# Antibody Fv design against UniProt C3MJB8

Target, the protein with UniProt accession C3MJB8: MRIKNKIKKRIIELIELAYITARKGDLELAREYIKLAEMYSRKGRIKIPLKYKRMFCRKCYTPLITGVTERRRIRSKILIRTCLICNWQRRYVLSRNKGSNKEN

Starting Fv, numbered sequentially along each chain: VH: EVQLLESGGDLVQPGGSLRLSCAASGFTFSDYAMSWVRQAPGKGLEWVSWISGKGYSTDYADSVKGRFTISRDNSQNTLYLQMNSLRVEDTAVYICAREDYDFWSGYYYFDHWGQGTLVTVSS VL: DIQMTQSPSSLSASVGDRVTITCRASQSISSYLAWFQQKPGKAPKSLIYAASSRQSKVPTQFSGSGSGTDFTLTISSLQPEDFATYYCQQSYSTPLTFGGGTKVEIK

Structure prediction before any mutation:
């Protein structure tokens, strides 16, 4: 209800802030914002939207900035993202639907 | 298809206020971050402000910080710029721009631009 | 703030000429660099993103290259419709910043 909507808003705010903070070079503070967003998600039992879950490394919580904190490789319509901090990888089969690119 | 249409530009005196609108159509507005960019007559492009798709994060150029407020109404597909304490140097065509994300490359970029609305600040 | 230095500020060229425009960032921006075309009285048109990726429907005479701090837009064979002003823009961090522009004029 109203409280879950406020918590969901706070989760998204923290992930957005983490990404901005990481682009300005402060990876330690950015990771703390992600950890806080994850904590709000657990306590409130609110799933982080897929778009925002894909913005950070699930292992070390570093925001994923292409060419800076992550490397991308495409092979046969499979995107491989590698976190350059902890080498965690994730593979994606990419959709051509432009709307789903924002929510993937 | 994708359309961005600015309105609300006018002639105003220094110290005055003005509110610009950008009507969006042809796409899911709340999925896209938006910016205002301005161009003084005969000059280049200057970024003014940015807002995230949900409207939770904003940022501003130093030259307008504290005077301008970006906002959006996702239910009406409209982006706004509230401009207060206007100065002569704010005279420009104000253009809204949509930011897209290419998941293959992982890069953000402006992919569509409005035509702009002229703001003139003059005594 | 990341400053974008674009050169030249203007140039004169003939149809069929190869045109090269450069843009330099005051710090590394990886490949977060875009190029735009603008004709007088018209909205900017997006040409290149991610330093080298052409937007859909952009003619093949336009190509972009570079990473880090030094970037180039090349028009391989200038067409009559390509006389315009071109801007680079970094999308790495706010404040987002543009180069000063390059006006390409008919000789």

Every complex here was modelled, and every binding outcome was predicted rather than measured.

## VH CDR2 and the helix carrying target Glu16

Step 1 made the replacement VH Lys54→Tyr, and predicted binding stayed about the same. The lysine had only grazed target Tyr52, whereas the new ring lay against target Ile12, Glu16 and Tyr52. Losses elsewhere, including the hydrogen bond from VH Ser57 to target Glu16, may have offset this packing. The starting design remained the reference, the best so far.

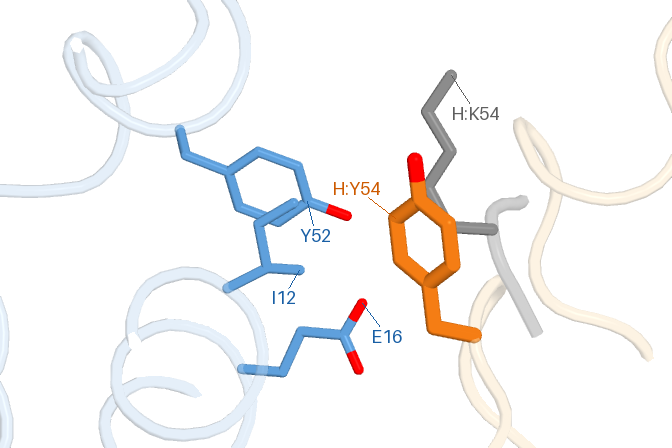
VH Lys54→Tyr, with the old side chain in gray, the new one in orange, and target Ile12, Glu16 and Tyr52 in blue. Here and below, any dashes link polar atoms that lie close in one sampled model; the text counts only contacts that most of the models share.

Step 2 combined VH Lys54→Ser with VH Phe103→Tyr, and the modelled interface improved slightly. VH Ser54 hydrogen-bonded to target Glu16, a natural pairing of hydroxyl and carboxylate. VH Tyr103 hydrogen-bonded to target Arg54 and stayed against Leu79, but lost the phenylalanine's packing with target Tyr92 and Asn101. Neither replacement was tested alone, and both entered the reference.

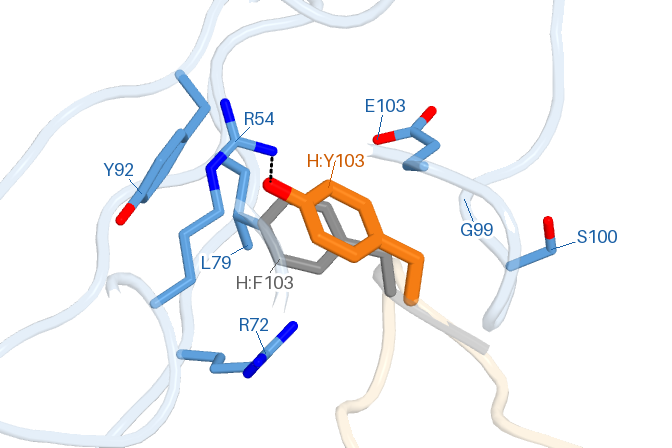
VH Phe103→Tyr beside target Arg54, Arg72, Leu79 and Tyr92.

## VH CDR3 and the surface around target Leu79

In step 3, VH Asp31→Glu and VH Tyr103→Met left predicted affinity essentially unchanged. Methionine covered target Arg54, Leu79, Tyr92 and Asn101 as phenylalanine once had, suggesting that a flexible hydrophobic chain could stand in for a ring. VH Glu31 reached target Asn104 at the C-terminus, where the aspartate had met Asn101 and Lys102. Neither was kept.

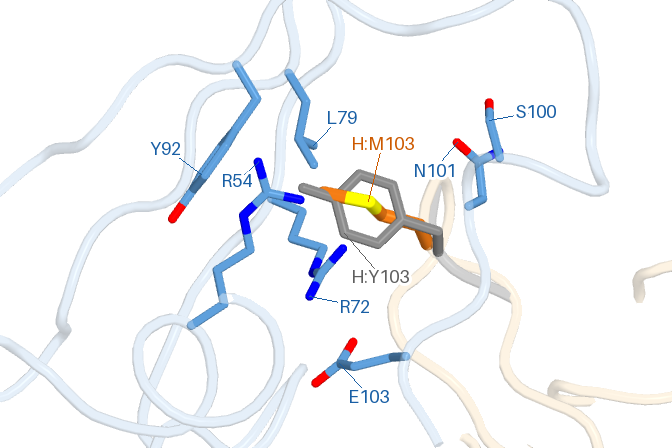
VH Tyr103→Met with target Arg54, Arg72, Leu79, Tyr92 and Asn101.

Step 4 paired VH Tyr103→Phe with VL Ser91→Gly; the modelled interface held level, and the reference stood. Phenylalanine traded the hydrogen bond to target Arg54 for packing against that residue, Tyr92 and Gly99. VL position 91 bonded to target Arg23 through its backbone, which glycine could also supply.

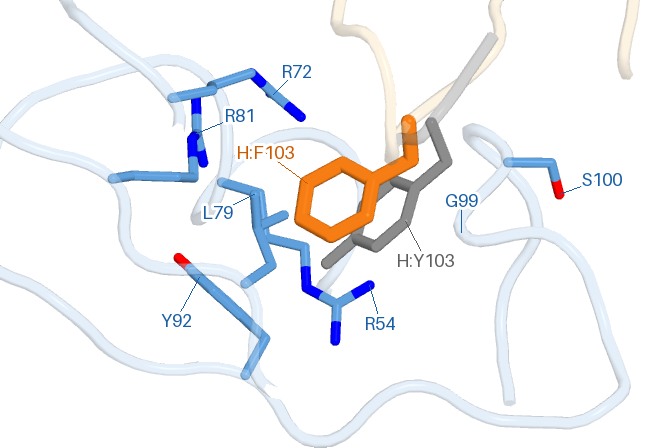
VH Tyr103→Phe among target Arg54, Leu79, Tyr92 and Gly99.

VH Ser52→His and VH Tyr103→Phe, in step 5, made no appreciable difference to predicted binding. Histidine preserved the serine's hydrogen bond to target Glu16 and added packing against it, while phenylalanine again settled on target Arg54, Leu79 and Tyr92. The extra bulk in CDR2 seemed tolerated, but the pair was not carried forward.

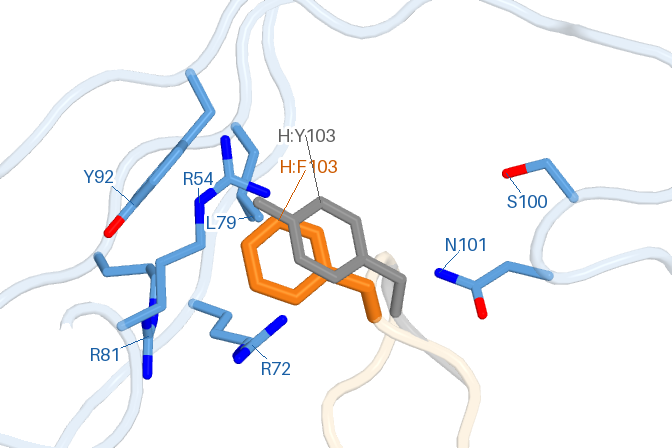
VH Tyr103→Phe near target Arg54, Arg72, Leu79 and Tyr92.

With VH Tyr32→His and VH Tyr103→Phe, the step 6 design was predicted to bind more tightly and became the reference. Phenylalanine gave up the hydrogen bond to target Arg54 and nestled among Arg54, Leu79, Arg81 and Tyr92, while neighbouring VH Trp104 also reached target Leu79. VH Tyr32 had only brushed target Asn101, and histidine found no lasting partner. Better nonpolar packing was a plausible cause, but restoring phenylalanine had brought no gain in steps 4 and 5, so it could not take the credit alone.

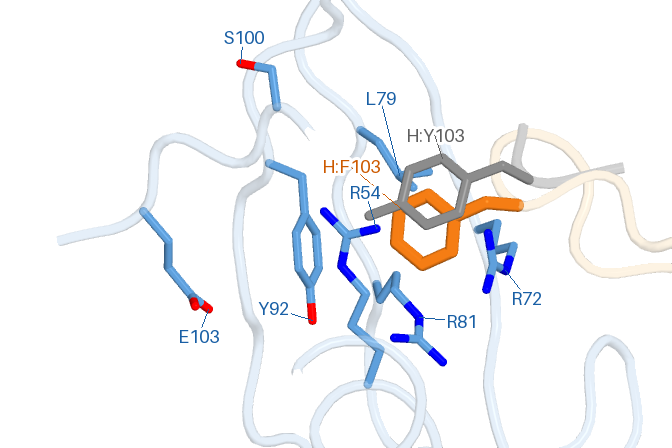
VH Tyr103→Phe with target Arg54, Leu79, Arg81 and Tyr92.

## The VH loops across the target's helix and strands

Step 7 introduced VH His32→Tyr and VH Ser57→Thr, with little effect on predicted affinity. Threonine kept the serine's contacts with target Glu16 and extended to Ile20, but VH Trp50 lost its hold on that isoleucine. The restored tyrosine, unlike histidine, hydrogen-bonded to target Asn101. The reference was retained, although its VH His32 looked dispensable.

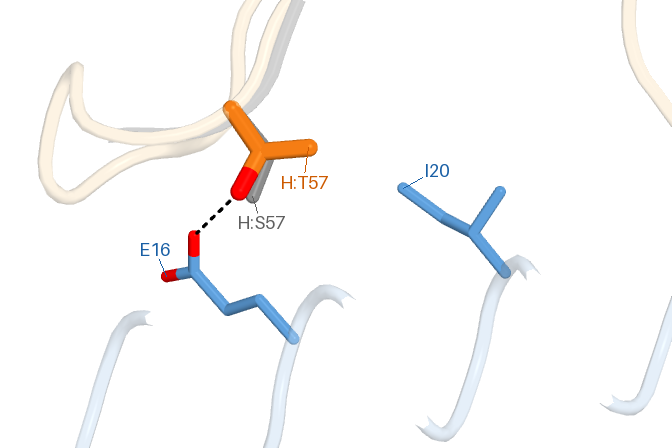
VH Ser57→Thr beside target Glu16 and Ile20.

Step 8 brought together VH Tyr56→Trp, VH Phe103→Lys and VL Thr94→Asn. The modelled interface deteriorated sharply, and all three were discarded. Tryptophan covered target Lys9, Ile12 and Glu13 as tyrosine had, and VL position 94 still only skimmed target Lys24.

Lysine kept the backbone hydrogen bond to target Arg72 but abandoned Arg54, Leu79, Arg81 and Tyr92 for the target's Ser100, Asn101 and Lys102. The Fv shifted, and contacts such as VH Tyr108 with target Tyr19 disappeared. A positive charge probably suited this arginine-flanked hydrophobic patch poorly, though the lysine was never tested alone.

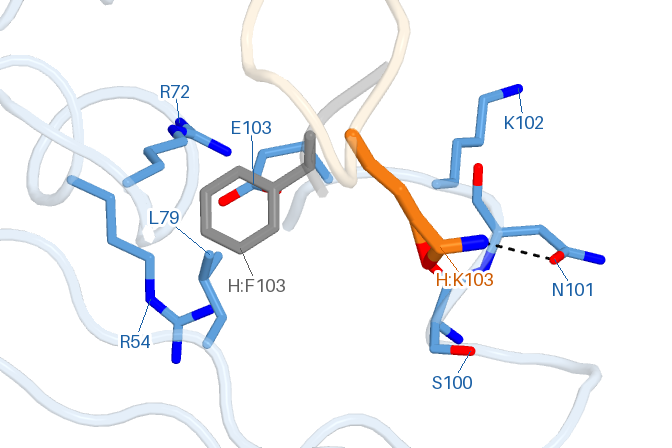
VH Phe103→Lys with target Arg54, Arg72, Leu79, Ser100, Asn101 and Lys102.

In step 9, VH His32→Tyr, VH Asp59→Glu and VH Ser105→His gave a design predicted to bind more tightly, and all three passed into the reference. Glutamate maintained the aspartate's salt bridge to target Lys24 on a longer side chain. VH position 32 remained without a steady partner, and VH His105, like the serine, lay only loosely near target Thr66 and Arg72, now also brushing Ile74. VH Trp104 gained packing against target Ile78, but these small differences did not clearly explain the gain.

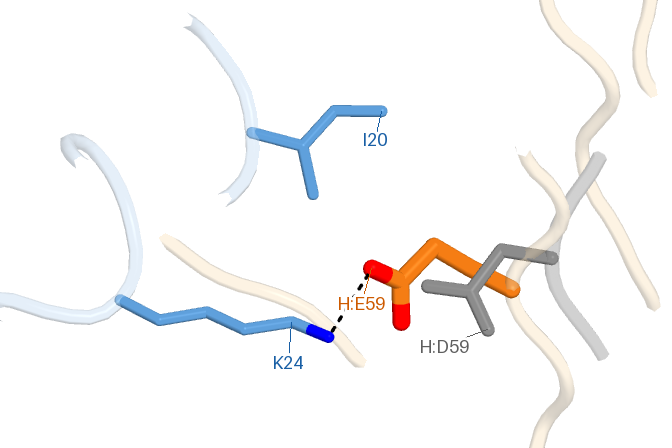
VH Asp59→Glu beside target Ile20 and Lys24.

## VL and the target loop from Ile65 to Val68

Step 10 tried VH His105→Gln with VL Ser30→Arg, and the modelled interface was about as good as before. Glutamine stayed as peripheral as histidine. Where serine had made no stable contact, arginine hydrogen-bonded to the backbone of target Gly67 and lay against Gly67 and Val68. Meanwhile the salt bridge from VH Glu59 to target Lys24 was lost, as was packing at target Ile20 and Ile78, perhaps cancelling the benefit. The reference did not change.

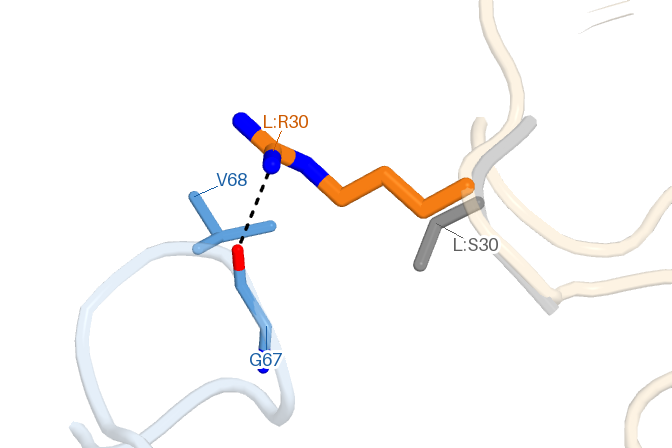
VL Ser30→Arg beside target Gly67 and Val68.

Step 11 combined VH Asp100→Ser, VL Ser30→Arg and VL Tyr32→Trp. Predicted binding hardly moved, and none was adopted. Neither residue at VH position 100 engaged the target steadily, and arginine again found target Gly67. The larger ring at VL position 32 kept the hydrogen bond to the backbone of target Thr66 and added packing with Ile65 and Thr66, but VH Trp104 came away from target Ile78 and Leu79.

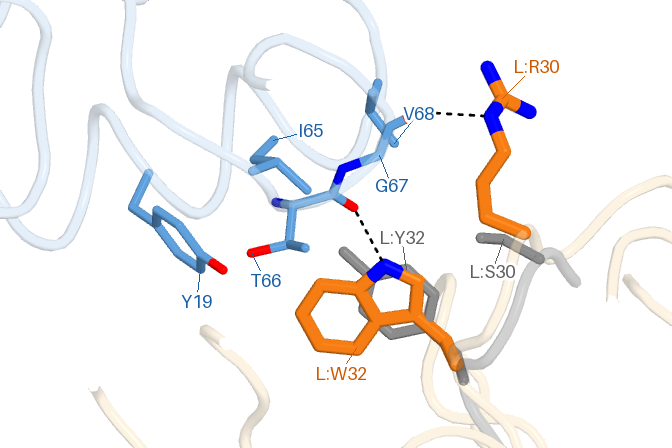
VL Tyr32→Trp and VL Ser30→Arg with target Tyr19, Ile65, Thr66, Gly67 and Val68.

Step 12 isolated VL Ser30→Arg, which left predicted affinity level with the reference and was not kept. The new contact with target Gly67 recurred, while VH Trp104 exchanged target Ile74 and Ile78 for Tyr92 and Asn101. A hydrogen bond at the rim can be worth little because water competes for both partners, which may have applied here.

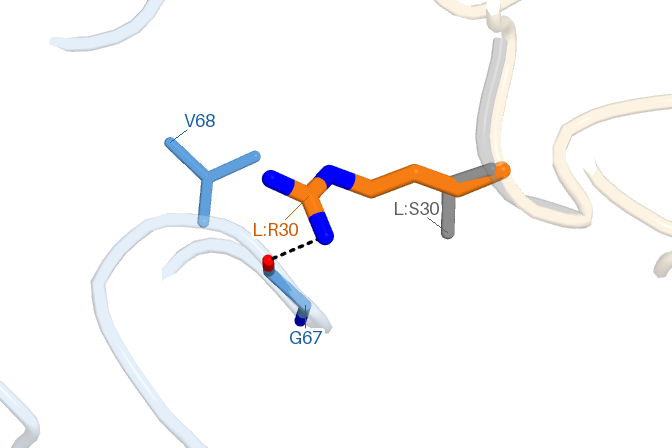
VL Ser30→Arg with target Gly67 and Val68.

VH Ser57→Thr and VL Tyr32→Trp followed in step 13, and the modelled interface neither improved nor deteriorated appreciably. The serine had only glancing contacts in this reference, whereas threonine hydrogen-bonded to target Glu16. Tryptophan preserved the tyrosine's hydrogen bond and spread over target Arg23, Ile65 and Thr66. VH Trp104 again lost target Ile78 and Leu79, a possible counterweight, and the reference stayed.

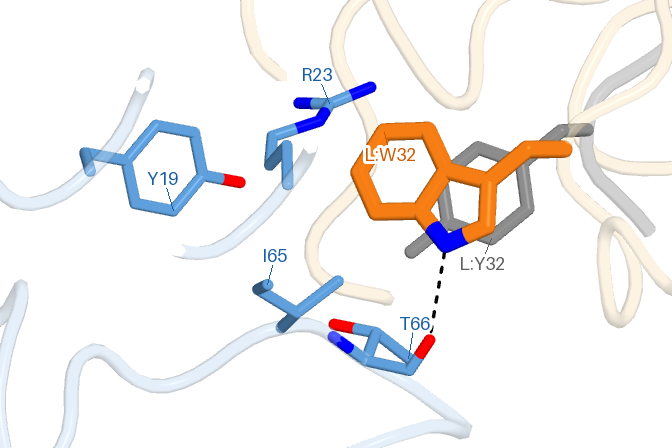
VL Tyr32→Trp among target Tyr19, Arg23, Ile65 and Thr66.

Step 14 joined VH His105→Gln, VL Ser30→Arg and VL Leu96→Tyr in a design predicted to bind about as tightly as the reference. Tyrosine hydrogen-bonded to target Arg23 where leucine had lacked a partner, arginine returned to target Gly67 and Val68, and glutamine remained marginal. As in step 10, the salt bridge to target Lys24 and packing at Ile20 and Ile78 were lost. These replacements were set aside.

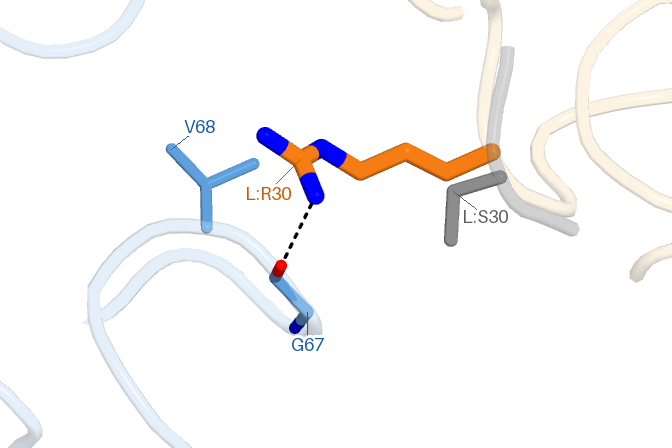
VL Ser30→Arg near target Gly67 and Val68.

## The whole interface

The best design came from step 9 and was predicted to bind far more tightly than the start. It differed by VH Lys54→Ser, VH Asp59→Glu and VH Ser105→His, since VH positions 32 and 103 had returned to their original residues.

Final Fv: VH: EVQLLESGGDLVQPGGSLRLSCAASGFTFSDYAMSWVRQAPGKGLEWVSWISGSGYSTEYADSVKGRFTISRDNSQNTLYLQMNSLRVEDTAVYICAREDYDFWHGYYYFDHWGQGTLVTVSS VL: DIQMTQSPSSLSASVGDRVTITCRASQSISSYLAWFQQKPGKAPKSLIYAASSRQSKVPTQFSGSGSGTDFTLTISSLQPEDFATYYCQQSYSTPLTFGGGTKVEIK

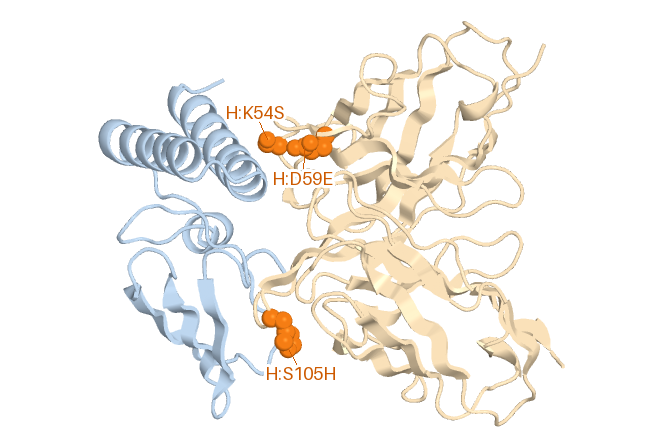
The final complex, with the target in pale blue, the Fv in pale orange and side chains that differ from the start as orange spheres.

The predictions favored a hydrophobic VH CDR3 tip on the target's strands: VH Phe103 among target Arg54, Leu79, Arg81 and Tyr92, and VH Trp104 across target Ile74, Lys77, Ile78, Leu79 and Leu94. Both backbones, together with VH Tyr101, hydrogen-bonded to target Arg72. Tyrosine and methionine were tolerated at VH position 103, while a positive charge there looked like the main thing to avoid.

Along the helix, the favored design offered small hydroxyl side chains at VH positions 52 and 54 for target Glu16, an acid at VH position 59 for target Lys24, and aromatic rings at VH positions 50, 56 and 108 for target Ile20, Glu13 and Tyr19, respectively.

VL Tyr32 held the backbone of target Thr66, and the VL CDR3 backbone held target Arg23. Larger VL side chains at positions 30, 32 and 96 added contacts without a predicted gain, and VH Trp104 lost some of its packing each time. The models thus favored preserving the VH contacts over extending the rim.